The target is the C-terminal domain of glutathione S-transferase A from Cavia porcellus.

Target sequence: DTKERLLIDMYTEGMTDLYELFFKVILAPPEEKDAAKSLIKDRAKNRFLPAFEKVLKSHGQGYLVGNKLSKADILLTELLYMVEEFDASLLANFTLLQALKTRVSNLPNVKKFLQPGSQRKPF

Starting nanobody, numbered sequentially along the chain: QLQLVESGGGLVQAGGSLRLSCTASGSLNFMGWFRQGPGKEREFVAVIDSRWDKPYYVDSVKGRFTISRDNAKNTLYLQMNSLKSEDTAVYYCAAMPTLFKLEKAYWGKGTRVTVSS

Structure prediction before any mutation:
Amino acid sequence: DTKERLLIDMYTEGMTDLYELFFKVILAPPEEKDAAKSLIKDRAKNRFLPAFEKVLKSHGQGYLVGNKLSKADILLTELLYMVEEFDASLLANFTLLQALKTRVSNLPNVKKFLQPGSQRKPF
Amino acid sequence: QLQLVESGGGLVQAGGSLRLSCTASGSLNFMGWFRQGPGKEREFVAVIDSRWDKPYYVDSVKGRFTISRDNAKNTLYLQMNSLKSEDTAVYYCAAMPTLFKLEKAYWGKGTRVTVSS
Repeated sequence: DTKERLLIDMYTEGMTDLYELFFKVILAPPEEKDAAKSLIKDRAKNRFLPAFEKVLKSHGQGYLVGNKLSKADILLTELLYMVEEFDASLLANFTLLQALKTRVSNLPNVKKFLQPGSQRKPF
Repeated sequence: QLQLVESGGGLVQAGGSLRLSCTASGSLNFMGWFRQGPGKEREFVAVIDSRWDKPYYVDSVKGRFTISRDNAKNTLYLQMNSLKSEDTAVYYCAAMPTLFKLEKAYWGKGTRVTVSS
């Protein structure tokens, strides 16, 4: 439905913003790396994770949009793995996001593509 | 073990172009190119997230270098245009399960690029 599609696109764009900050750490000159890492910690802890936790809390459902799996859930789950690999403590207070990460990761057709170190087939 | 083999390095005049290839036995979440200049630490050049197929570049090569993949051939490319003497380095192909633990990365042997005046 059109409203659901718009929400999926909006959430996906918000996910991309955080995702690009991770790449800035790698690309940053040595003198700027600490600031880049601090920005990721601030954005994840204080804006990104709370915003998506609130989405899940607001409707009480197990997926971001429409009470069913969408690409937004898959992308969020991949980003949550990156957040965890960056600093596992960042997820500690976000139990709905942790549950979503586990739920999506255990789905039969997506399991192998979501975990770090998984080999990927070409899309 | 994931195997990576680089090719395409060589001597090229400043302003010239060179295309590096990396044939891989598979891929991981991130595939990329690093380089190590004389007396310098290995540094990031370009990465592609194989999940999103989205490239990222260090600022010094933006607009000049292009990373791409041919998934059918399990091959990663680095097209290097408008080469400068500071691009002289050994270039390494890498497959990385994560961006933050490079000790978990698989590396090729490297291919040397020399840019002459």

All structures and binding changes described here come from computational prediction, not from experiment.

## Round 1: positions 29 and 99

What does Asn29→Leu + Leu99→Phe do to the starting binder?

Predicted binding is reduced, so the start remains the running best. There, binder Asn29 hydrogen-bonds to target Arg120, and binder Leu99 rests against target Phe23 and Ile26. The variant cannot be placed reliably. Leucine's side chain cannot form that hydrogen bond, and phenylalanine may crowd its neighbors, so either swap could be responsible.

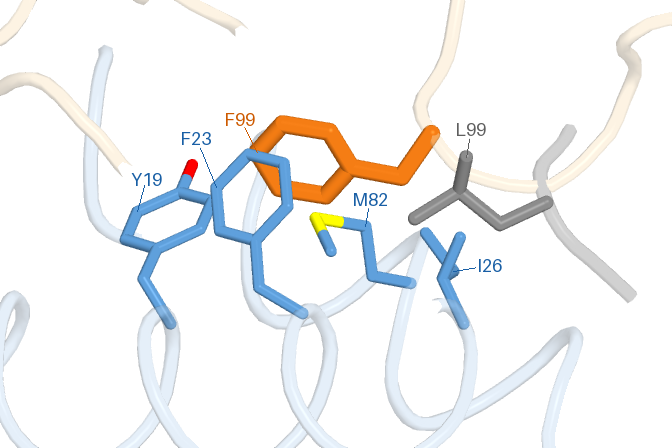
Leu99→Phe is shown with the old side chain gray, the new one orange, and target Tyr19, Phe23, Ile26 and Met82 blue. Only one of the repeated predictions is pictured each time, with dashes for its possible hydrogen bonds; the text counts only contacts that most of the models share.

## Round 2: position 30

How does the binder respond to Phe30→Leu?

Predicted binding is essentially unchanged, and the swap is not kept. Leucine still touches target Phe23 but no longer reaches Met82. Elsewhere, binder Trp52 gains contact with target Met15, Thr16 and Leu79, while binder Thr98 leaves target Glu85. These changes may offset one another.

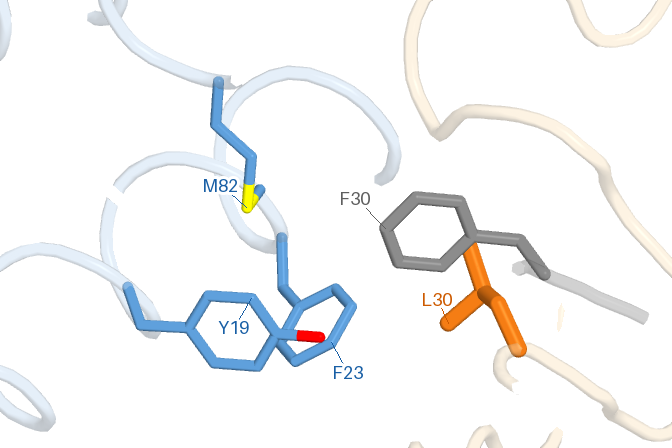
Phe30→Leu appears beside target Tyr19, Phe23 and Met82.

## Round 3: position 99

Does moving a side-chain branch, with Leu99→Ile, matter?

It makes little difference to predicted affinity, so leucine stays. The binder shifts, and isoleucine touches target Phe22 as well as Phe23 and Ile26. This hydrophobic stretch of helix seems to accept either aliphatic shape.

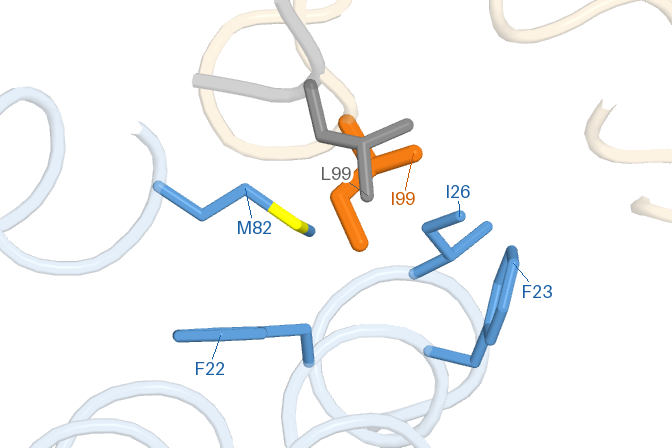
Leu99→Ile is drawn with target Phe22, Phe23, Ile26 and Met82.

## Round 4: position 98

What follows from Thr98→Pro?

The result is a large predicted loss, and the swap is dropped. Binder Thr98 lies against target Glu85, while the proline variant has no dependable modelled position. Proline restricts the backbone and removes its amide hydrogen, which may distort the binder loop carrying Leu99 and Phe100.

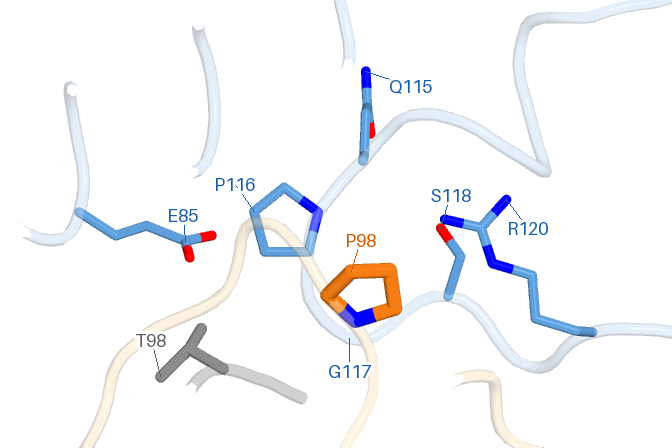
Thr98→Pro is laid onto the earlier pose, near target Glu85, Pro116 and Arg120.

## Round 5: positions 49 and 97

How does Asp49→Asn + Pro97→Gly fare?

The pair is expected to hurt and is set aside. In the running best, Asp49 touches and hydrogen-bonds to target Tyr19, while binder Pro97 only grazes target Gly117. The variant's placement is uncertain. Removing a charge could alter the bond to Tyr19, and glycine could loosen the loop, but the effects cannot be separated.

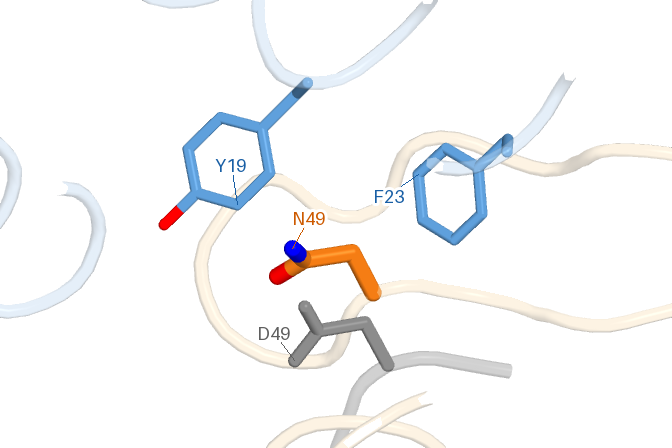
Asp49→Asn is shown next to target Tyr19 and Phe23.

## Round 6: position 100

What does a larger ring, Phe100→Trp, bring?

Predicted affinity stays about level, and phenylalanine is retained. In a shifted pose, tryptophan keeps target Phe22 and Phe86 and also reaches Val25, Met82 and Glu85. Binder Leu99 picks up target Phe22 too. The contacts do not explain why this broader footprint brings no predicted gain.

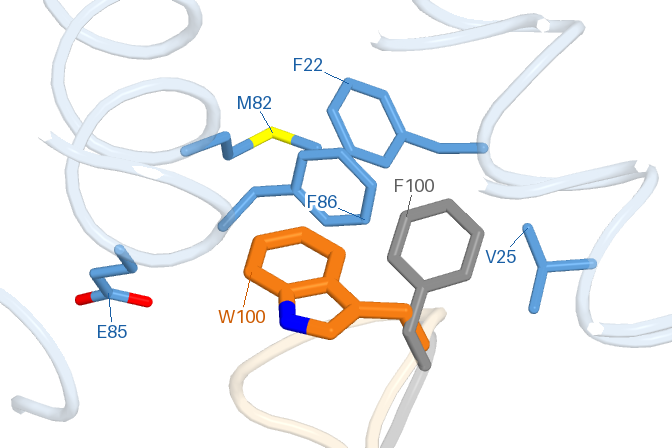
Phe100→Trp appears among target Phe22, Val25, Met82, Glu85 and Phe86, with the old binder laid onto the new pose.

## Round 7: positions 56 and 98

What happens with Tyr56→Leu + Thr98→Gln?

Predicted affinity decreases, leaving the running best as it is. Binder Tyr56 sits against target Glu20 and Phe23, and binder Thr98 against target Glu85. No trustworthy arrangement emerges for the variant. The missing aromatic ring or the longer side chain at 98 could each contribute.

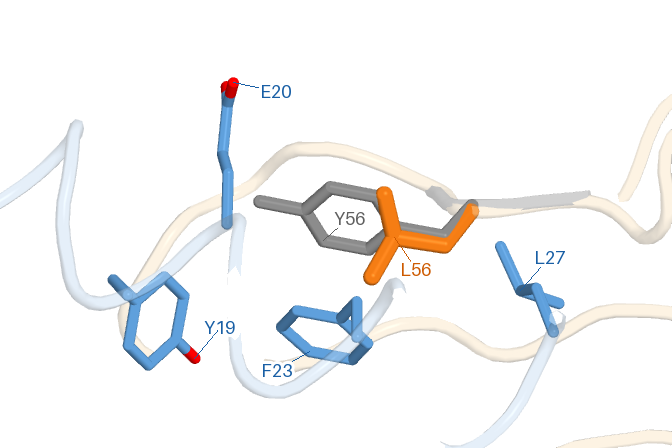
Tyr56→Leu is overlaid on the earlier pose, beside target Tyr19, Glu20, Phe23 and Leu27.

## Round 8: position 52

What does a smaller ring, Trp52→His, bring?

Predicted binding is greatly improved, and this variant becomes the running best. Tryptophan leans on target Leu75, whereas histidine hydrogen-bonds to target Glu78 on the same helix. Binder Tyr56 also gains a hydrogen bond to target Glu20, although binder Arg51 loses its salt bridge to Glu78. A compact polar ring probably suits this acidic neighbor better than a bulky, mostly hydrophobic one.

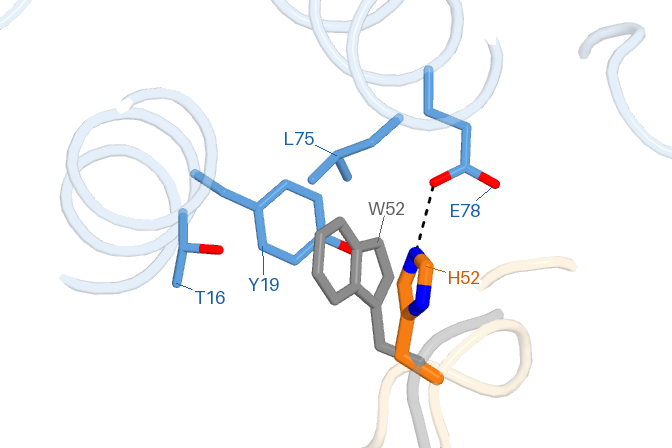
Trp52→His is drawn with target Thr16, Tyr19, Leu75 and Glu78.

## Round 9: position 98

What comes of removing a side chain with Thr98→Gly?

The swap is expected to help and joins His52 in the running best. Just before the swap, Thr98 both touches and hydrogen-bonds to target Glu85. Glycine hardly reaches that residue, but the backbone of binder Leu99 now bonds to it. Glycine's freedom may let the loop turn its backbone toward the carboxylate, which would also fit the predicted loss with rigid proline.

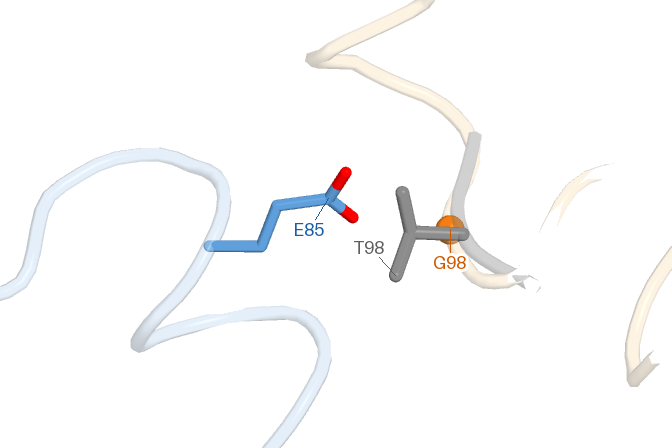
Thr98→Gly is shown alongside target Glu85.

## Round 10: position 52

How does His52→Tyr compare?

It gives a predicted loss, so histidine stays. In the running best, His52 nestles against target Tyr19 and Glu78 and hydrogen-bonds to the latter. Tyrosine keeps a hydrogen bond to Glu78 but loses the close packing. Taken with tryptophan's result, this suggests that the site favors a small ring as well as a polar one.

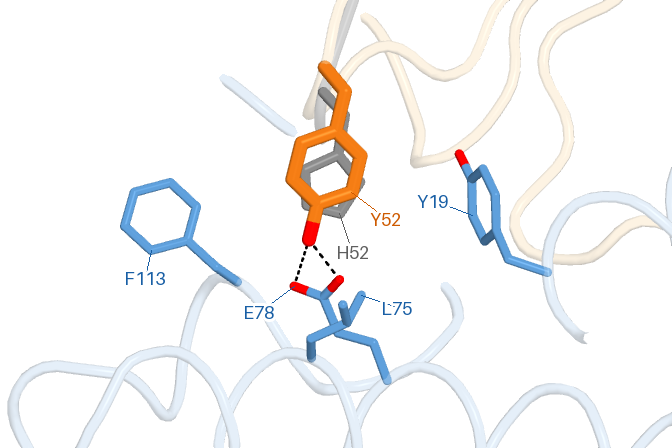
His52→Tyr appears with target Tyr19, Leu75, Glu78 and Phe113.

## Round 11: positions 49 and 100

What is the effect of Asp49→Tyr + Phe100→Thr?

Predicted affinity decreases sharply, and neither swap is kept. Binder Asp49 hydrogen-bonds to target Tyr19, while binder Phe100 now lies among target Phe22, Val25, Ile26, Glu85 and Phe86. The variant finds no convincing placement. Threonine is probably too small and polar for that largely hydrophobic patch, though tyrosine might also be too bulky at 49.

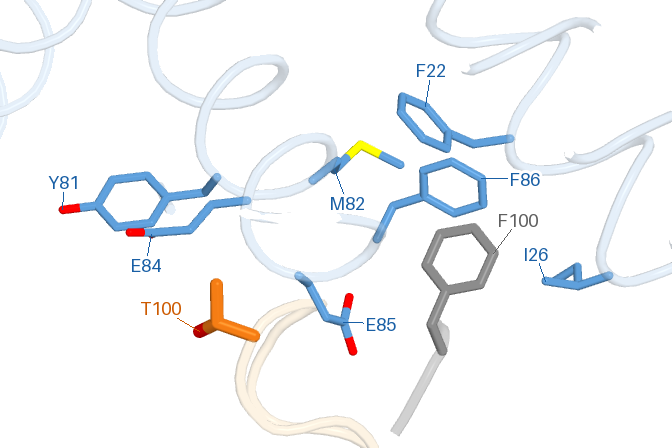
Phe100→Thr is laid onto the earlier pose, near target Phe22, Ile26, Met82, Glu85 and Phe86.

## Round 12: position 101

Does removing a charge with Lys101→Asn matter?

The swap is expected to be roughly neutral, and lysine remains. Both residues touch target Glu85 and hydrogen-bond to it through the backbone, which may explain why the charge seems dispensable. Binder Arg51 loses contact with target Arg120 at no evident cost.

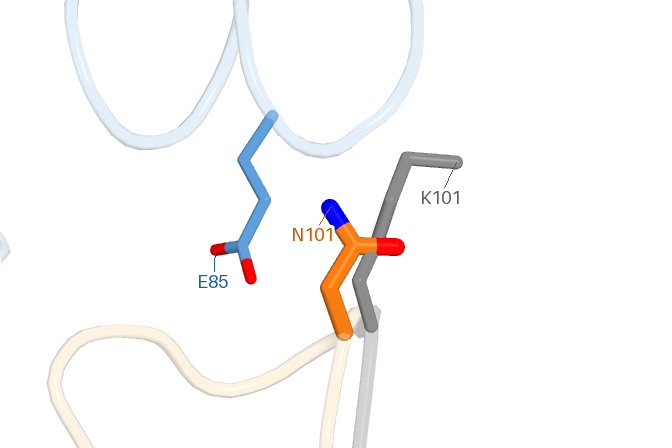
Lys101→Asn is drawn next to target Glu85.

## Round 13: positions 26 and 50

What happens with Gly26→His + Ser50→Val?

Predicted affinity increases, and both swaps enter the running best. Binder Gly26 and Ser50 only brush target Gln119 and Arg120, respectively. Histidine now settles against target Gln119 and Lys121, and valine against Arg120. Binder Ser27 gains a hydrogen bond to the backbone of target Arg120, while binder Asn29 touches target Pro116 and bonds to its backbone. The larger side chains seem to secure the target's C-terminal loop, although neither can be credited alone.

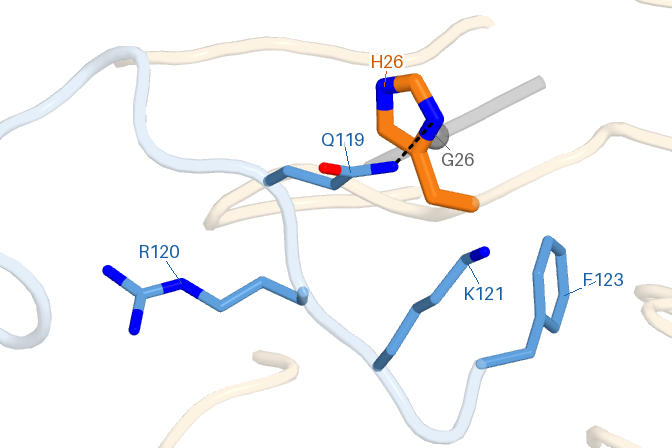
Gly26→His is shown with target Gln119, Arg120, Lys121 and Phe123.

## Round 14: position 51

How does the binder respond to Arg51→Phe?

Predicted binding is reduced, so arginine stays. In the running best, Arg51 again forms a salt bridge with target Glu78, and it hydrogen-bonds to the backbone of target Phe113. Phenylalanine touches the same residues but makes neither polar link. Binder His26 and Ser27 also lose some of their hold on the target's loop. Arginine's polar links appear to outweigh any repulsion from nearby target Arg120.

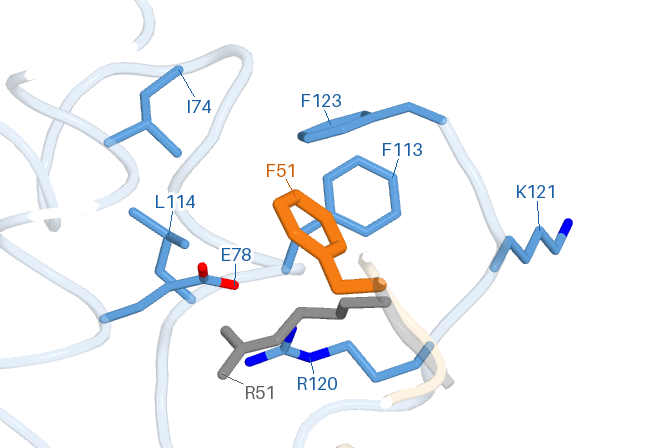
Arg51→Phe appears among target Glu78, Phe113, Arg120 and Phe123.

## Round 15: positions 28 and 99

What does Leu28→Thr + Leu99→Tyr do?

This pair is expected to hurt badly and is discarded. Binder Leu28 merely skims the target loop from Gly117 to Arg120, while binder Leu99 fits against target Phe23, Ile26 and Met82. The variant's modelled position is too uncertain to interpret. An aromatic ring at 99 may fit poorly, as in round 1, but a second swap clouds both results.

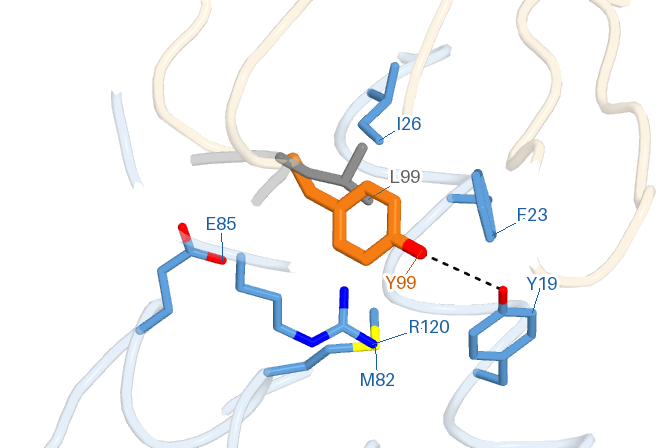
Leu99→Tyr is drawn with target Phe23, Ile26, Met82 and Glu85.

## Round 16: positions 56 and 100

How does Tyr56→Leu + Phe100→Ala fare?

A large predicted loss follows, and the running best stands. Leucine keeps target Phe23 and Leu27 but gives up tyrosine's contact and hydrogen bond with Glu20. Alanine still touches target Phe22 and Phe86 but loses Val25, Ile26 and Glu85, its backbone bonding to target Lys37 instead. The binder shifts, and its His26 leaves target Gln119 and Lys121. Trimming both rings seems to unsettle even distant parts of the interface.

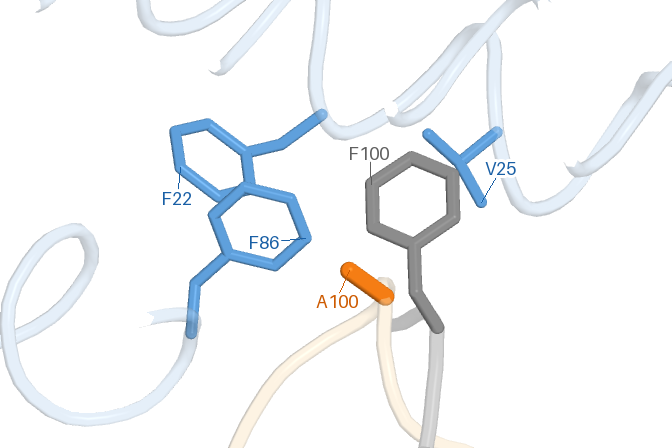
Phe100→Ala is shown near target Phe22, Val25 and Phe86, with the old binder laid onto the new pose.

## Round 17: position 30

What comes of adding a hydroxyl with Phe30→Tyr?

Predicted binding is about the same, and the swap is not carried forward. Either ring contacts target Phe23, though binder Leu99 loses touch with target Met82 in the variant. As with leucine earlier, position 30 seems tolerant of side chains that can cover Phe23.

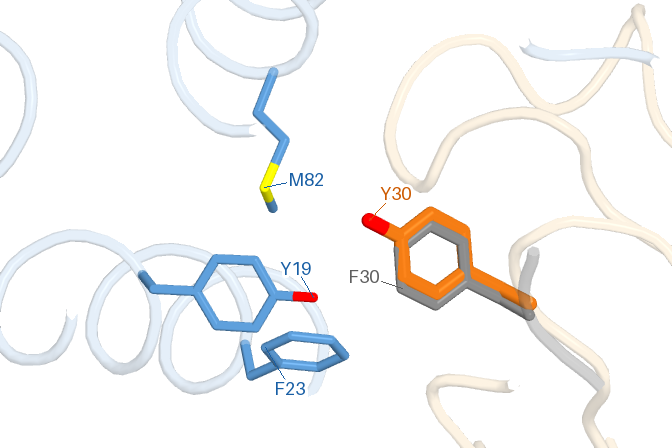
Phe30→Tyr appears beside target Tyr19, Phe23 and Met82.

## Round 18: positions 29 and 100

What is the effect of Asn29→Tyr + Phe100→Tyr?

Predicted affinity decreases steeply, and both swaps are dropped. Binder Tyr100 keeps phenylalanine's contacts, adding target Met82 and a hydrogen bond to the backbone of target Phe22. Binder Tyr29 trades asparagine's bonds with target Pro116 and Arg120 for bonds to the backbone of Phe113, Leu114 and Gln115. Meanwhile, binder Ser27 loses its bonds to target Arg120, and binder His26 leaves target Lys121. The disturbed loop contacts are a plausible cause, but burying a hydroxyl at 100 could also be costly.

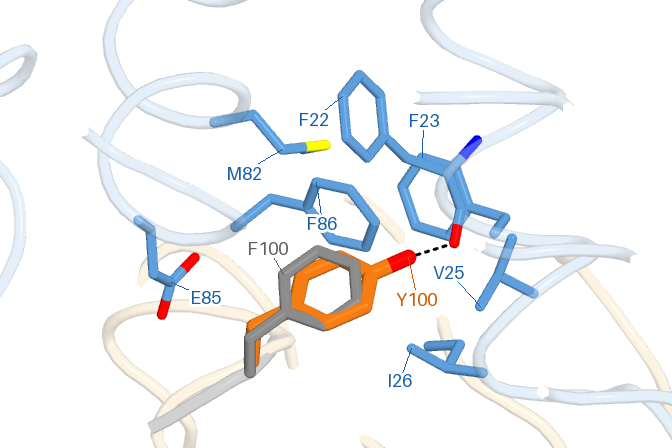
Phe100→Tyr is drawn among target Phe22, Val25, Ile26, Met82, Glu85 and Phe86.

## What the predictions favor

The best design overall is that of round 13. It carries Gly26→His + Ser50→Val + Trp52→His + Thr98→Gly, with a large predicted gain over the start and a confidently modelled interface.

Its sequence: QLQLVESGGGLVQAGGSLRLSCTASHSLNFMGWFRQGPGKEREFVAVIDVRHDKPYYVDSVKGRFTISRDNAKNTLYLQMNSLKSEDTAVYYCAAMPGLFKLEKAYWGKGTRVTVSS

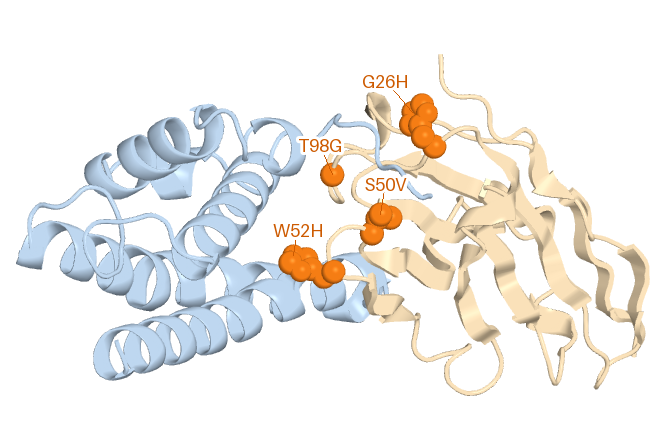
The whole final complex shows the target in pale blue and the binder in pale orange, with side chains that differ from the start as orange spheres.

On the target's hydrophobic helical surface, around Phe22, Phe23, Ile26, Met82 and Phe86, the predictions favor an aliphatic side chain at binder position 99 and phenylalanine or tryptophan at 100. Position 30 accepts phenylalanine, leucine or tyrosine.

Polar partners surround this patch. Binder Asp49 bonds to target Tyr19, binder Lys54 and Tyr56 engage target Glu20, and binder Arg51 and a compact His52 meet target Glu78. Target Glu85 bonds to the binder's backbone, with glycine favored at 98 and no apparent need for a charge at 101. Along the target's C-terminal loop, the predictions favor binder His26 and Val50 together, with Ser27 and Asn29 supplying hydrogen bonds.

The predictions argue against proline at 98, larger rings at 52 and phenylalanine at 51. From paired swaps only, they also caution against aromatics at 99, small residues at 100, leucine at 56, and replacing Asn29 or Asp49.